Substitutions in a minibinder against folylpolyglutamate synthase/dihydrofolate synthase

The target is the bifunctional folylpolyglutamate synthase/dihydrofolate synthase of Alphaproteobacteria, possibly just one domain of it: MDKSTKILKRLELLHPKKIDLSLKRLKGLLKKLDNPHLKLSPVIHVAGTNGKGSVTSFLRSIFEFSNYKVHTYTSPHLINFNERIRINSKLISNNHLNTLLEECEYYNKAEEITFFEITTAAAFLAFSRIESDIILLETGLGGRFDATNVVENKIMQCYYTNFNGSYEFSWVNN

The starting design is a 66-residue minibinder: DDEEEVNELVKVKDEYLDALFSALSDDDDSDEGRERLDVLKGFIKELLRVAVRAIVEYRRRKREEE

Predicted starting complex, target first:
């Protein structure tokens, strides 16, 4: 079992046994990490139903073609966990991801936390430490308590809406 | 300056948007399919204008903090 798999299995044991829809756990960890979510480049938040990943990839391609430095956070992964995090257009290395996850684990002090919450914290650590022009931030399960909602200073939120089998894109300025 | 950067991004990207939309969807050639594509292009161009202005403002604020 490689190191990344061992870390992820260890973090899985921290998952709350009861459903608790709250941003409190993640905000607590982020505070201990010196609030990396407040130190981000401009954020486009991508929400919606199915197809969020296609919208995220689409926007990434547009900005990269224009030579902007782009970070992206997506979910879920297809094969390897590091697929969720791109730093200036390159997938995060397993070594870098493992370092970030272990740092988050250290500061979390074995408190309950979901898998998505701690990986979101790791993504924010990476994004706060490496400069970009723009960050594309995809929701996980979505909804009011999605972990990515801790980012309050986003420039827009994009929605993908599927109604009666039709595609609709929309966005809201903040 | 800021408006020139925005206008350059929008101008250069029409051909790129056509290619991306073709790859993203299996476009039908119906009048409805073409109309949806035109609306989506307009939406994306406005999104890019907002995003580029935000990027330029962010860069300006960082310079002032230093």
């Amino acid at each position: 079992m490689d190191k990344s798999t061992k870390i992820l299995k260890r973090l899985e044991l921290l998952h709350p046994k009861k459903i608790d829809l709250s941003l409190k756990r993640l905000k607590g960890l982020l505070k201990k990490l010196d609030n990396p979510h407040l130190k981000l480049s401009p954020v486009i938040h991508v929400a919606g139903t199915n197809g969020k990943g296609s919208v995220t990839s689409f926007l990434r391609s547009i900005f990269e073609f224009s030579n902007y430095k782009v970070h992206t956070y997506t979910s879920p992964h297809l094969i390897n966990f590091n697929e969720r995090i791109r730093i200036n257009s390159k997938l995060i290395s397993n070594n870098h991801l493992n370092t970030l996850l272990e740092e988050c684990e250290y500061y979390n002090k074995a408190e309950e936390i979901t898998f998505f919450e701690i990986t979101t914290a790791a993504a924010f650590l990476a994004f706060s430490r490496i400069e970009s022009d723009i960050i594309l931030l995809e929701t996980g399960l979505g909804g009011r308590f999605d972990a990515t909602n801790v980012v309050e200073n986003k420039i827009m939120q994009c929605y993908y809406t599927n109604f009666n089998g039709s595609y609709e894109f929309s966005w809201v300025n903040n | 300056d800021d408006e020139e950067e925005v206008n350059e991004l929008v101008k250069v990207k029409d051909e790129y948007l056509d290619a991306l939309f073709s790859a993203l969807s299996d476009d039908d050639d119906s009048d409805e399919g073409r109309e949806r594509l035109d609306v989506l292009k307009g939406f994306i161009k406005e999104l890019l204008r907002v995003a580029v202005r935000a990027i330029v403002e962010y860069r300006r604020r960082k310079r002032e903090e230093e």

The site centers on a target helix carrying Phe58, Leu59, Ile62 and Phe63, with Ile44 and Met156 on nearby strands. Around this hydrophobic patch, the target offers aromatic Tyr68 and Phe169 and acidic Glu131 and Asp133. The binder lays two helices across it.

Every structure and effect here is computed, not measured, and comes from comparing predicted interfaces. Each mutant is made from and judged against the best design so far, called the incumbent.

1. Glu5Gly removes a side chain in the binder's first helix that hydrogen-bonds to target Tyr68. The substitution is predicted to be harmless, but brings no gain, so the starting design stays. Glycine makes no lasting contact, which suggests the bond is dispensable.

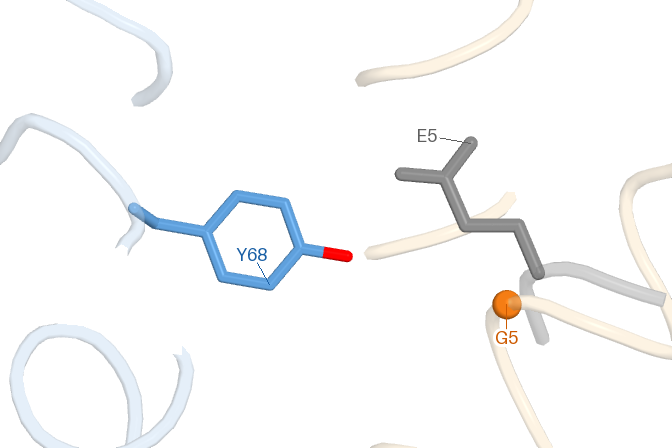
Glu5Gly beside target Tyr68, with the old side chain in gray, the new in orange and target residues in blue. The close-ups each come from a single predicted structure, whose polar contacts are dashed; the discussion ignores those that don't recur across predictions.

2. Lys13Ala shortens a first-helix residue that lies against target Phe65 and Ser66 and hydrogen-bonds to the serine. This is predicted to be very helpful, and the mutant becomes the incumbent. Alanine meets target Ile62, while binder Leu9 gains target Ile62 and Phe63, although some second-helix contacts lapse. Removing the long, charged side chain probably lets the helix settle onto the hydrophobic patch.

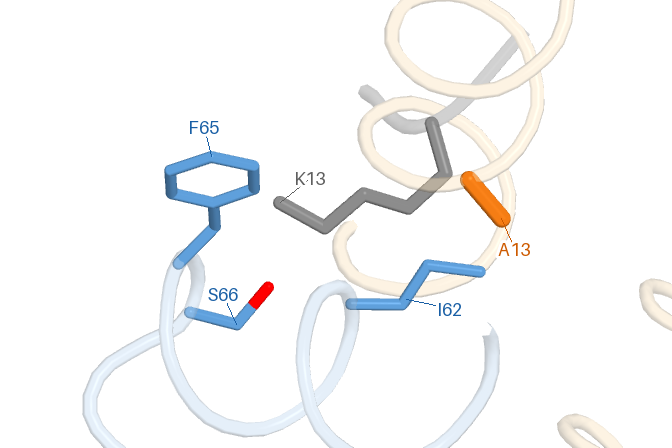
Lys13Ala with target Ile62, Phe65 and Ser66.

3. Lys62Arg alters a residue late in the second helix that has no lasting target contact in the incumbent. It is predicted to be harmless and is not kept. Arginine forms a salt bridge with target Glu131, but such a peripheral pair may gain little over contact with water.

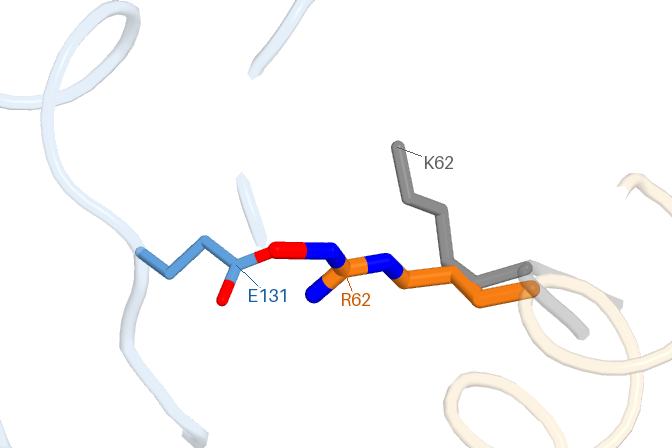
Lys62Arg with target Glu131.

4. Ile55Pro replaces a second-helix residue touching target Phe63, Tyr68, Asp133 and Ile134. The mutant is predicted to be very harmful and is dropped. Proline reaches target Ile155 but gives up Tyr68 and Asp133. Lacking a backbone NH, it probably also distorts the helix.

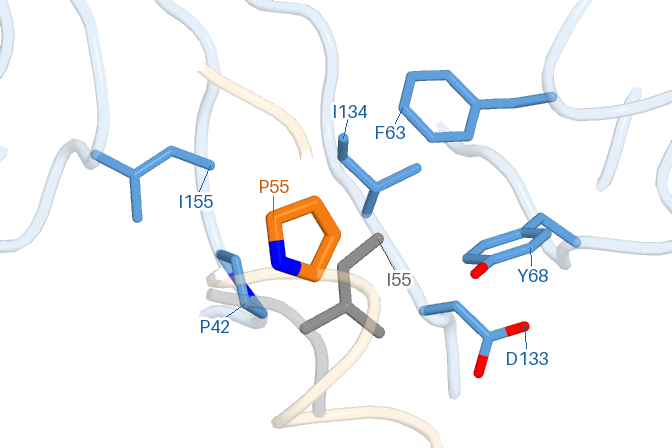
Ile55Pro among target Phe63, Tyr68, Asp133, Ile134 and Ile155.

5. Glu46Phe puts a ring at a second-helix position that currently has no steady partner. Predicted to be harmless, it leaves the incumbent in place. The phenylalanine rests against target Phe169 and Trp171, so extra aromatic contact on this flank apparently adds little.

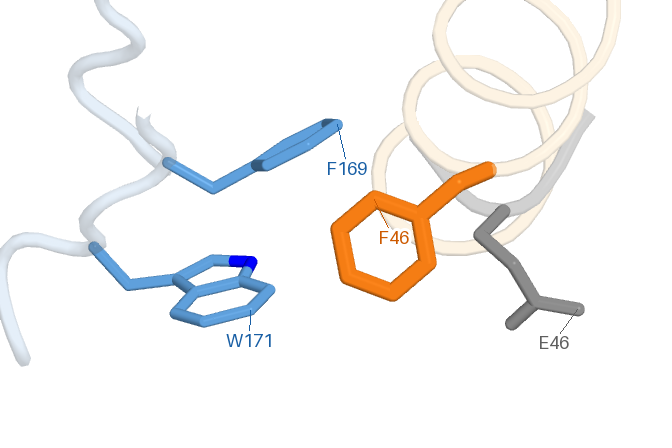
Glu46Phe with target Phe169 and Trp171.

6. Leu17Gln and Leu47Lys change one leucine in each helix. The former touches target Ile62, and the latter target Ile44, Leu59, Met156 and Cys158. Together they are predicted to be very harmful, and neither is kept. The binder shifts, with glutamine only grazing target Phe58 and lysine lying against target Trp171. Burying polar groups in this patch is probably costly, though the two effects cannot be separated.

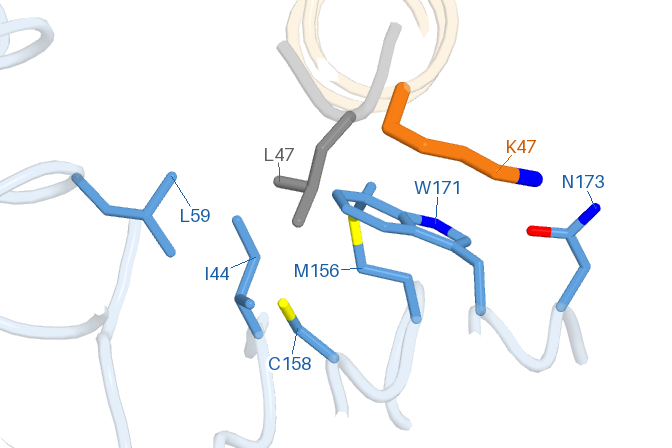
Leu47Lys with target Ile44, Leu59, Met156, Cys158 and Trp171.

7. Ala51Leu and Arg59Lys both fall in the second helix, where the alanine brushes target Ile44, Phe63, Ile155 and Met156 and the arginine pairs with target Asp133. The mutant is predicted to be very harmful and is discarded. Lysine keeps the salt bridge, while leucine reaches target Ile44, Leu59 and Met156. Binder Leu47 and Leu48 lose target Met156 and Leu59, respectively. Crowding is plausible, but neither substitution is tested alone.

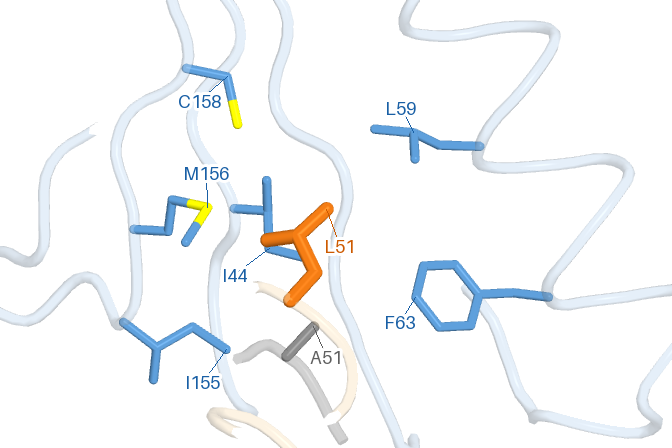
Ala51Leu among target Ile44, Leu59, Phe63 and Met156.

8. Glu5Val and Tyr58Glu replace the hydrogen-bond partner of target Tyr68 and a second-helix ring lying on target Ser41 and Pro42. The pair is predicted to be harmful, so the incumbent stands. Valine only skims target Tyr68, and the new glutamate retains just target Pro42. Since binder position 5 tolerates glycine, the lost ring is the likelier cause, though this is not isolated.

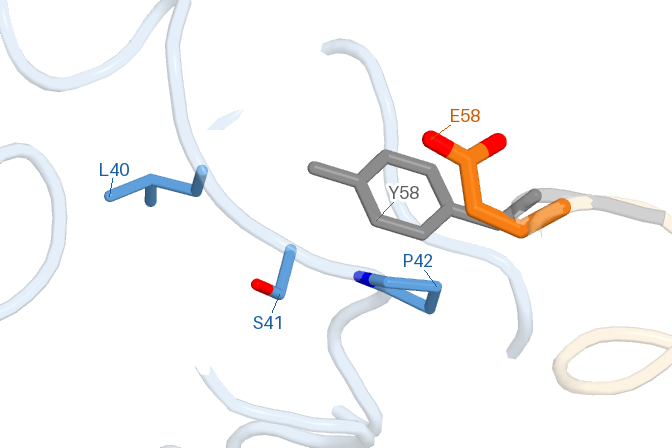
Tyr58Glu with target Leu40, Ser41 and Pro42.

9. Leu17Ile swaps a first-helix contact of target Ile62 for its isomer. This is predicted to be very harmful, and leucine stays. Isoleucine still meets target Ile62, but binder Leu9 loses target Ile62 and Phe63, and binder Glu5 loses its hydrogen bond. Branching nearer the backbone may nudge the helix out of position.

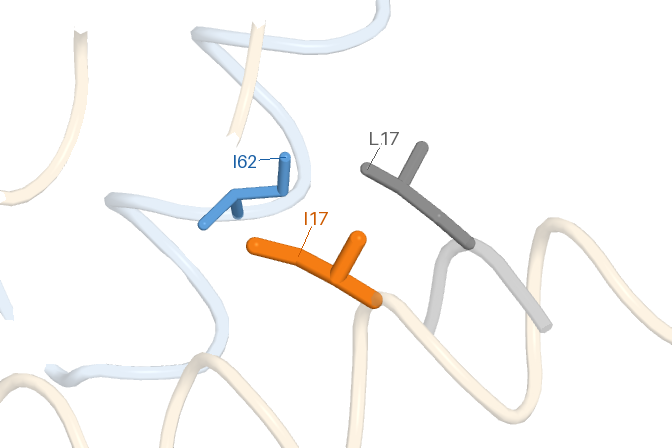
Leu17Ile with target Ile62.

10. Leu47Ile and Leu48Val change neighbors in the second helix. The first touches target Ile44, Leu59, Met156 and Cys158, and the second target Leu59, Ile62 and Phe63. The combination is predicted to be helpful and joins Lys13Ala in the incumbent. Isoleucine keeps the same partners, valine keeps only target Ile62, and binder Ile44 regains target Phe58. The helix may sit more comfortably, but neither substitution can be credited alone.

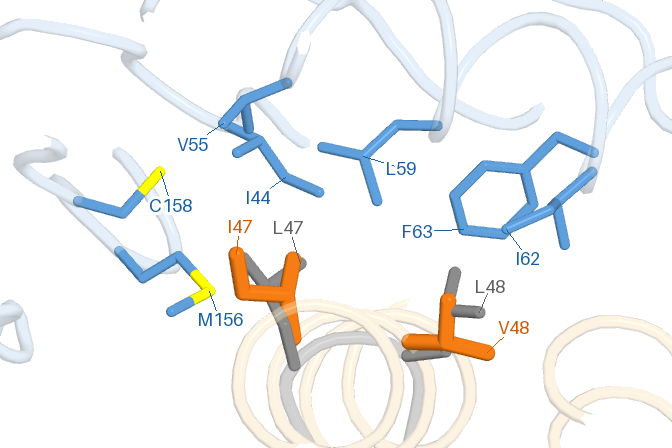
Leu47Ile and Leu48Val with target Ile44, Leu59, Ile62, Phe63, Met156 and Cys158.

11. Leu20Ile reshapes a first-helix residue resting on target Phe58. It is predicted to be harmless and is not adopted. Isoleucine meets the same ring, suggesting that shape matters less here than at binder position 17.

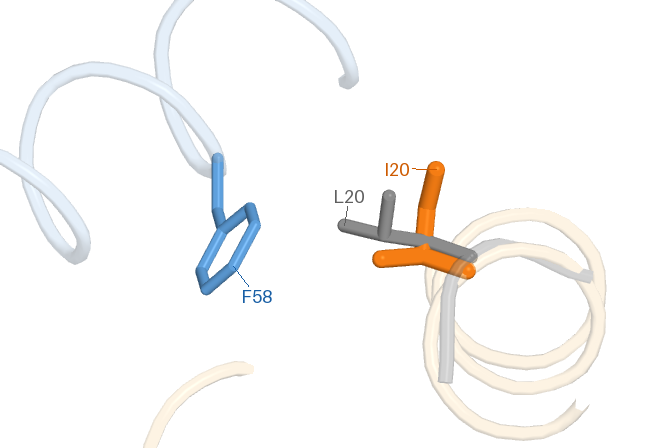
Leu20Ile with target Phe58.

12. Leu9Asn and Arg60Trp replace a first-helix leucine touching target Ile62, Phe63 and Tyr68 and a second-helix arginine with no regular partner. The mutant is predicted to be harmful and is set aside. Asparagine hydrogen-bonds to target Ser66 and Tyr68 but leaves Ile62 and Phe63, while tryptophan finds no lasting contact. The new bonds probably fail to repay the lost hydrophobic contact, though the tryptophan could contribute.

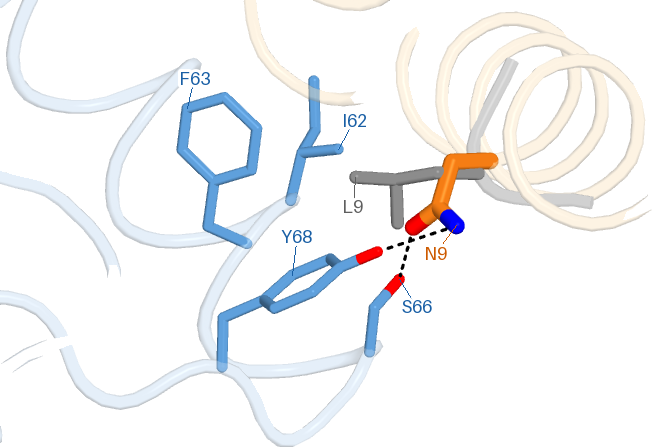
Leu9Asn with target Ile62, Phe63, Ser66 and Tyr68.

13. Glu35Arg and Arg36Glu exchange charges early in the second helix, where only the original arginine grazes the target, at Asn162. The exchange is predicted to be harmless, and the incumbent remains. The new arginine has no steady partner and the glutamate merely brushes target Tyr167, so both seem too peripheral to matter.

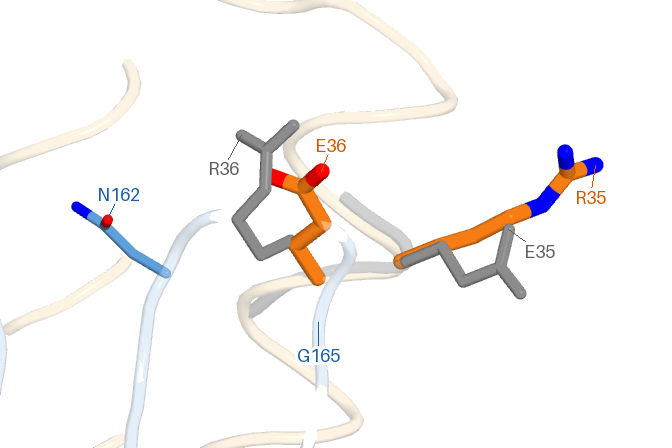
Arg36Glu and Glu35Arg with target Asn162 and Gly165.

14. Glu35Arg now comes alone, replacing a glutamate that stays clear of the target. It too is predicted to be harmless and is not kept. Arginine also makes no lasting contact, as expected for a position facing solvent.

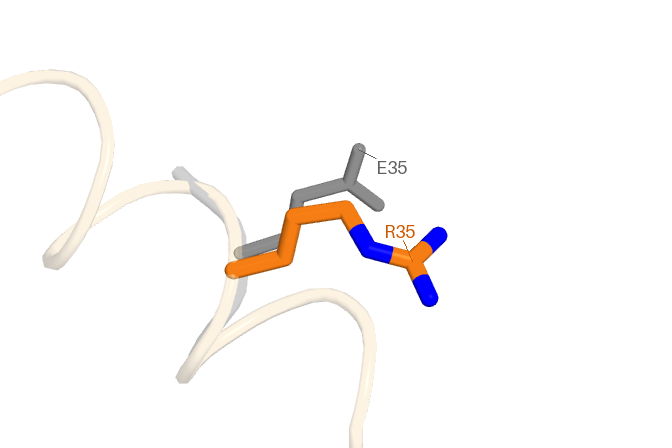
Glu35Arg, with no target residue near enough to draw.

15. Ile55Pro returns in the newer incumbent, whose isoleucine touches target Tyr68, Asp133 and Ile134. Here it is predicted to be harmful, and isoleucine stays. Proline meets target Phe63, Tyr68 and Ile134, and binder Arg59 and Lys62 gain contacts, but binder Leu9 and Leu17 lose some. A disturbed helix is again the likely reason.

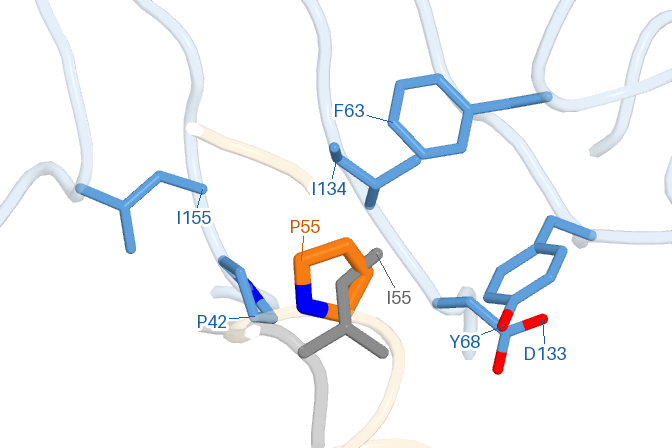
Ile55Pro with target Phe63, Tyr68, Asp133 and Ile134.

16. Leu9Ile and Ala54Glu alter the leucine on target Ile62, Phe63 and Tyr68 and a second-helix alanine on target Ile155. The pair is predicted to be harmless and is not carried forward. Glutamate keeps target Ile155, while isoleucine lies on target Ser66 and Tyr68. Like asparagine, it leaves target Ile62 and Phe63, so those lost contacts alone cannot explain mutant 12. Staying nonpolar may matter more.

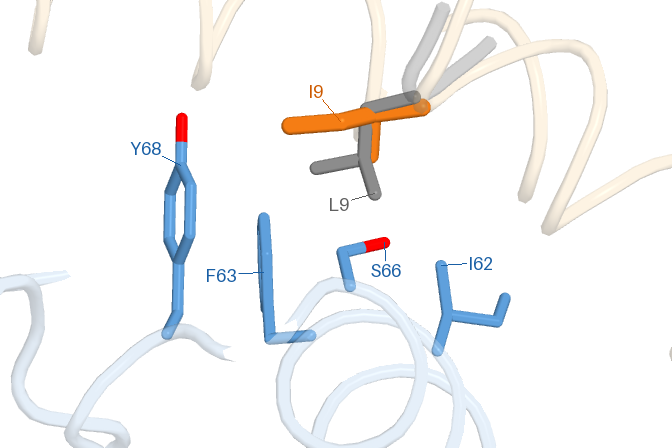
Leu9Ile with target Ile62, Phe63, Ser66 and Tyr68.

17. Ala51Gly removes a methyl group that now sits against target Ile44 and Phe63. The loss is predicted to be harmless, and the incumbent is unchanged. Glycine lightly touches those residues and target Ile134 and Ile155, while binder Ile55 regains target Phe63. Smallness seems more important here than the methyl itself.

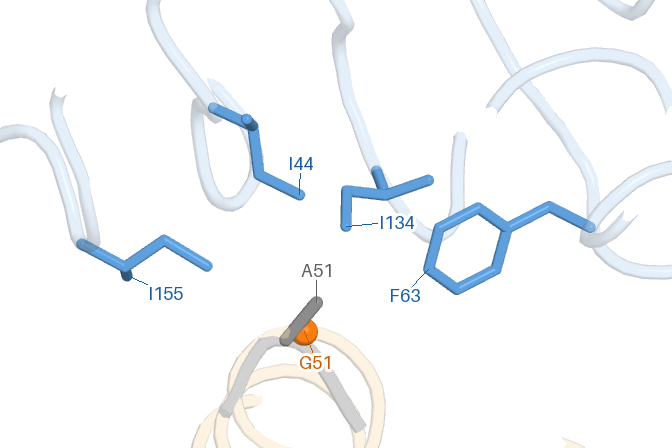
Ala51Gly among target Ile44, Phe63, Ile134 and Ile155.

18. Val39Glu puts a charge at a second-helix position touching target Tyr167. This is predicted to be harmless and is not retained. Glutamate lies against target Phe169 instead, perhaps with its charged tip still in water.

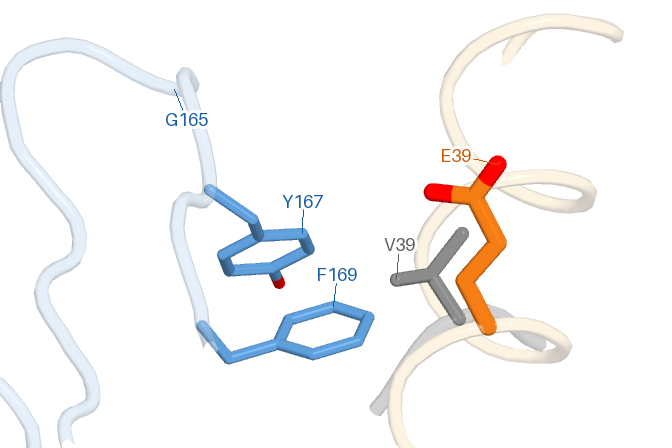
Val39Glu with target Gly165, Tyr167 and Phe169.

The best design overall is mutant 10, carrying Lys13Ala, Leu47Ile and Leu48Val: DDEEEVNELVKVADEYLDALFSALSDDDDSDEGRERLDVLKGFIKEIVRVAVRAIVEYRRRKREEE

It is predicted to be far better than the start, and its interface is modeled with confidence.

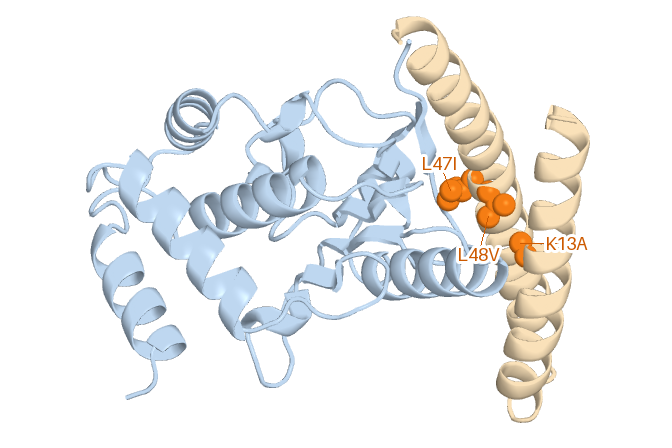
The final complex, with the target in pale blue, the binder in pale orange and the side chains changed from the start as orange spheres.

The predictions favor a closely fitted hydrophobic face over target Phe58, Leu59, Ile62 and Phe63. On the binder's first helix, that means a nonpolar residue at 9, a small one at 13, leucine at 17, and leucine or isoleucine at 20. On the second, they favor isoleucine at 47 together with valine at 48, alanine or glycine at 51, isoleucine at 55 and probably tyrosine at 58.

They argue against proline at binder position 55 and isoleucine at 17. Less certainly, because the evidence comes from paired substitutions, they also disfavor bulk at 51 and polar side chains at 9, 17 and 47. Charge swaps, an added salt bridge and an extra aromatic ring at the margins bring no predicted gain.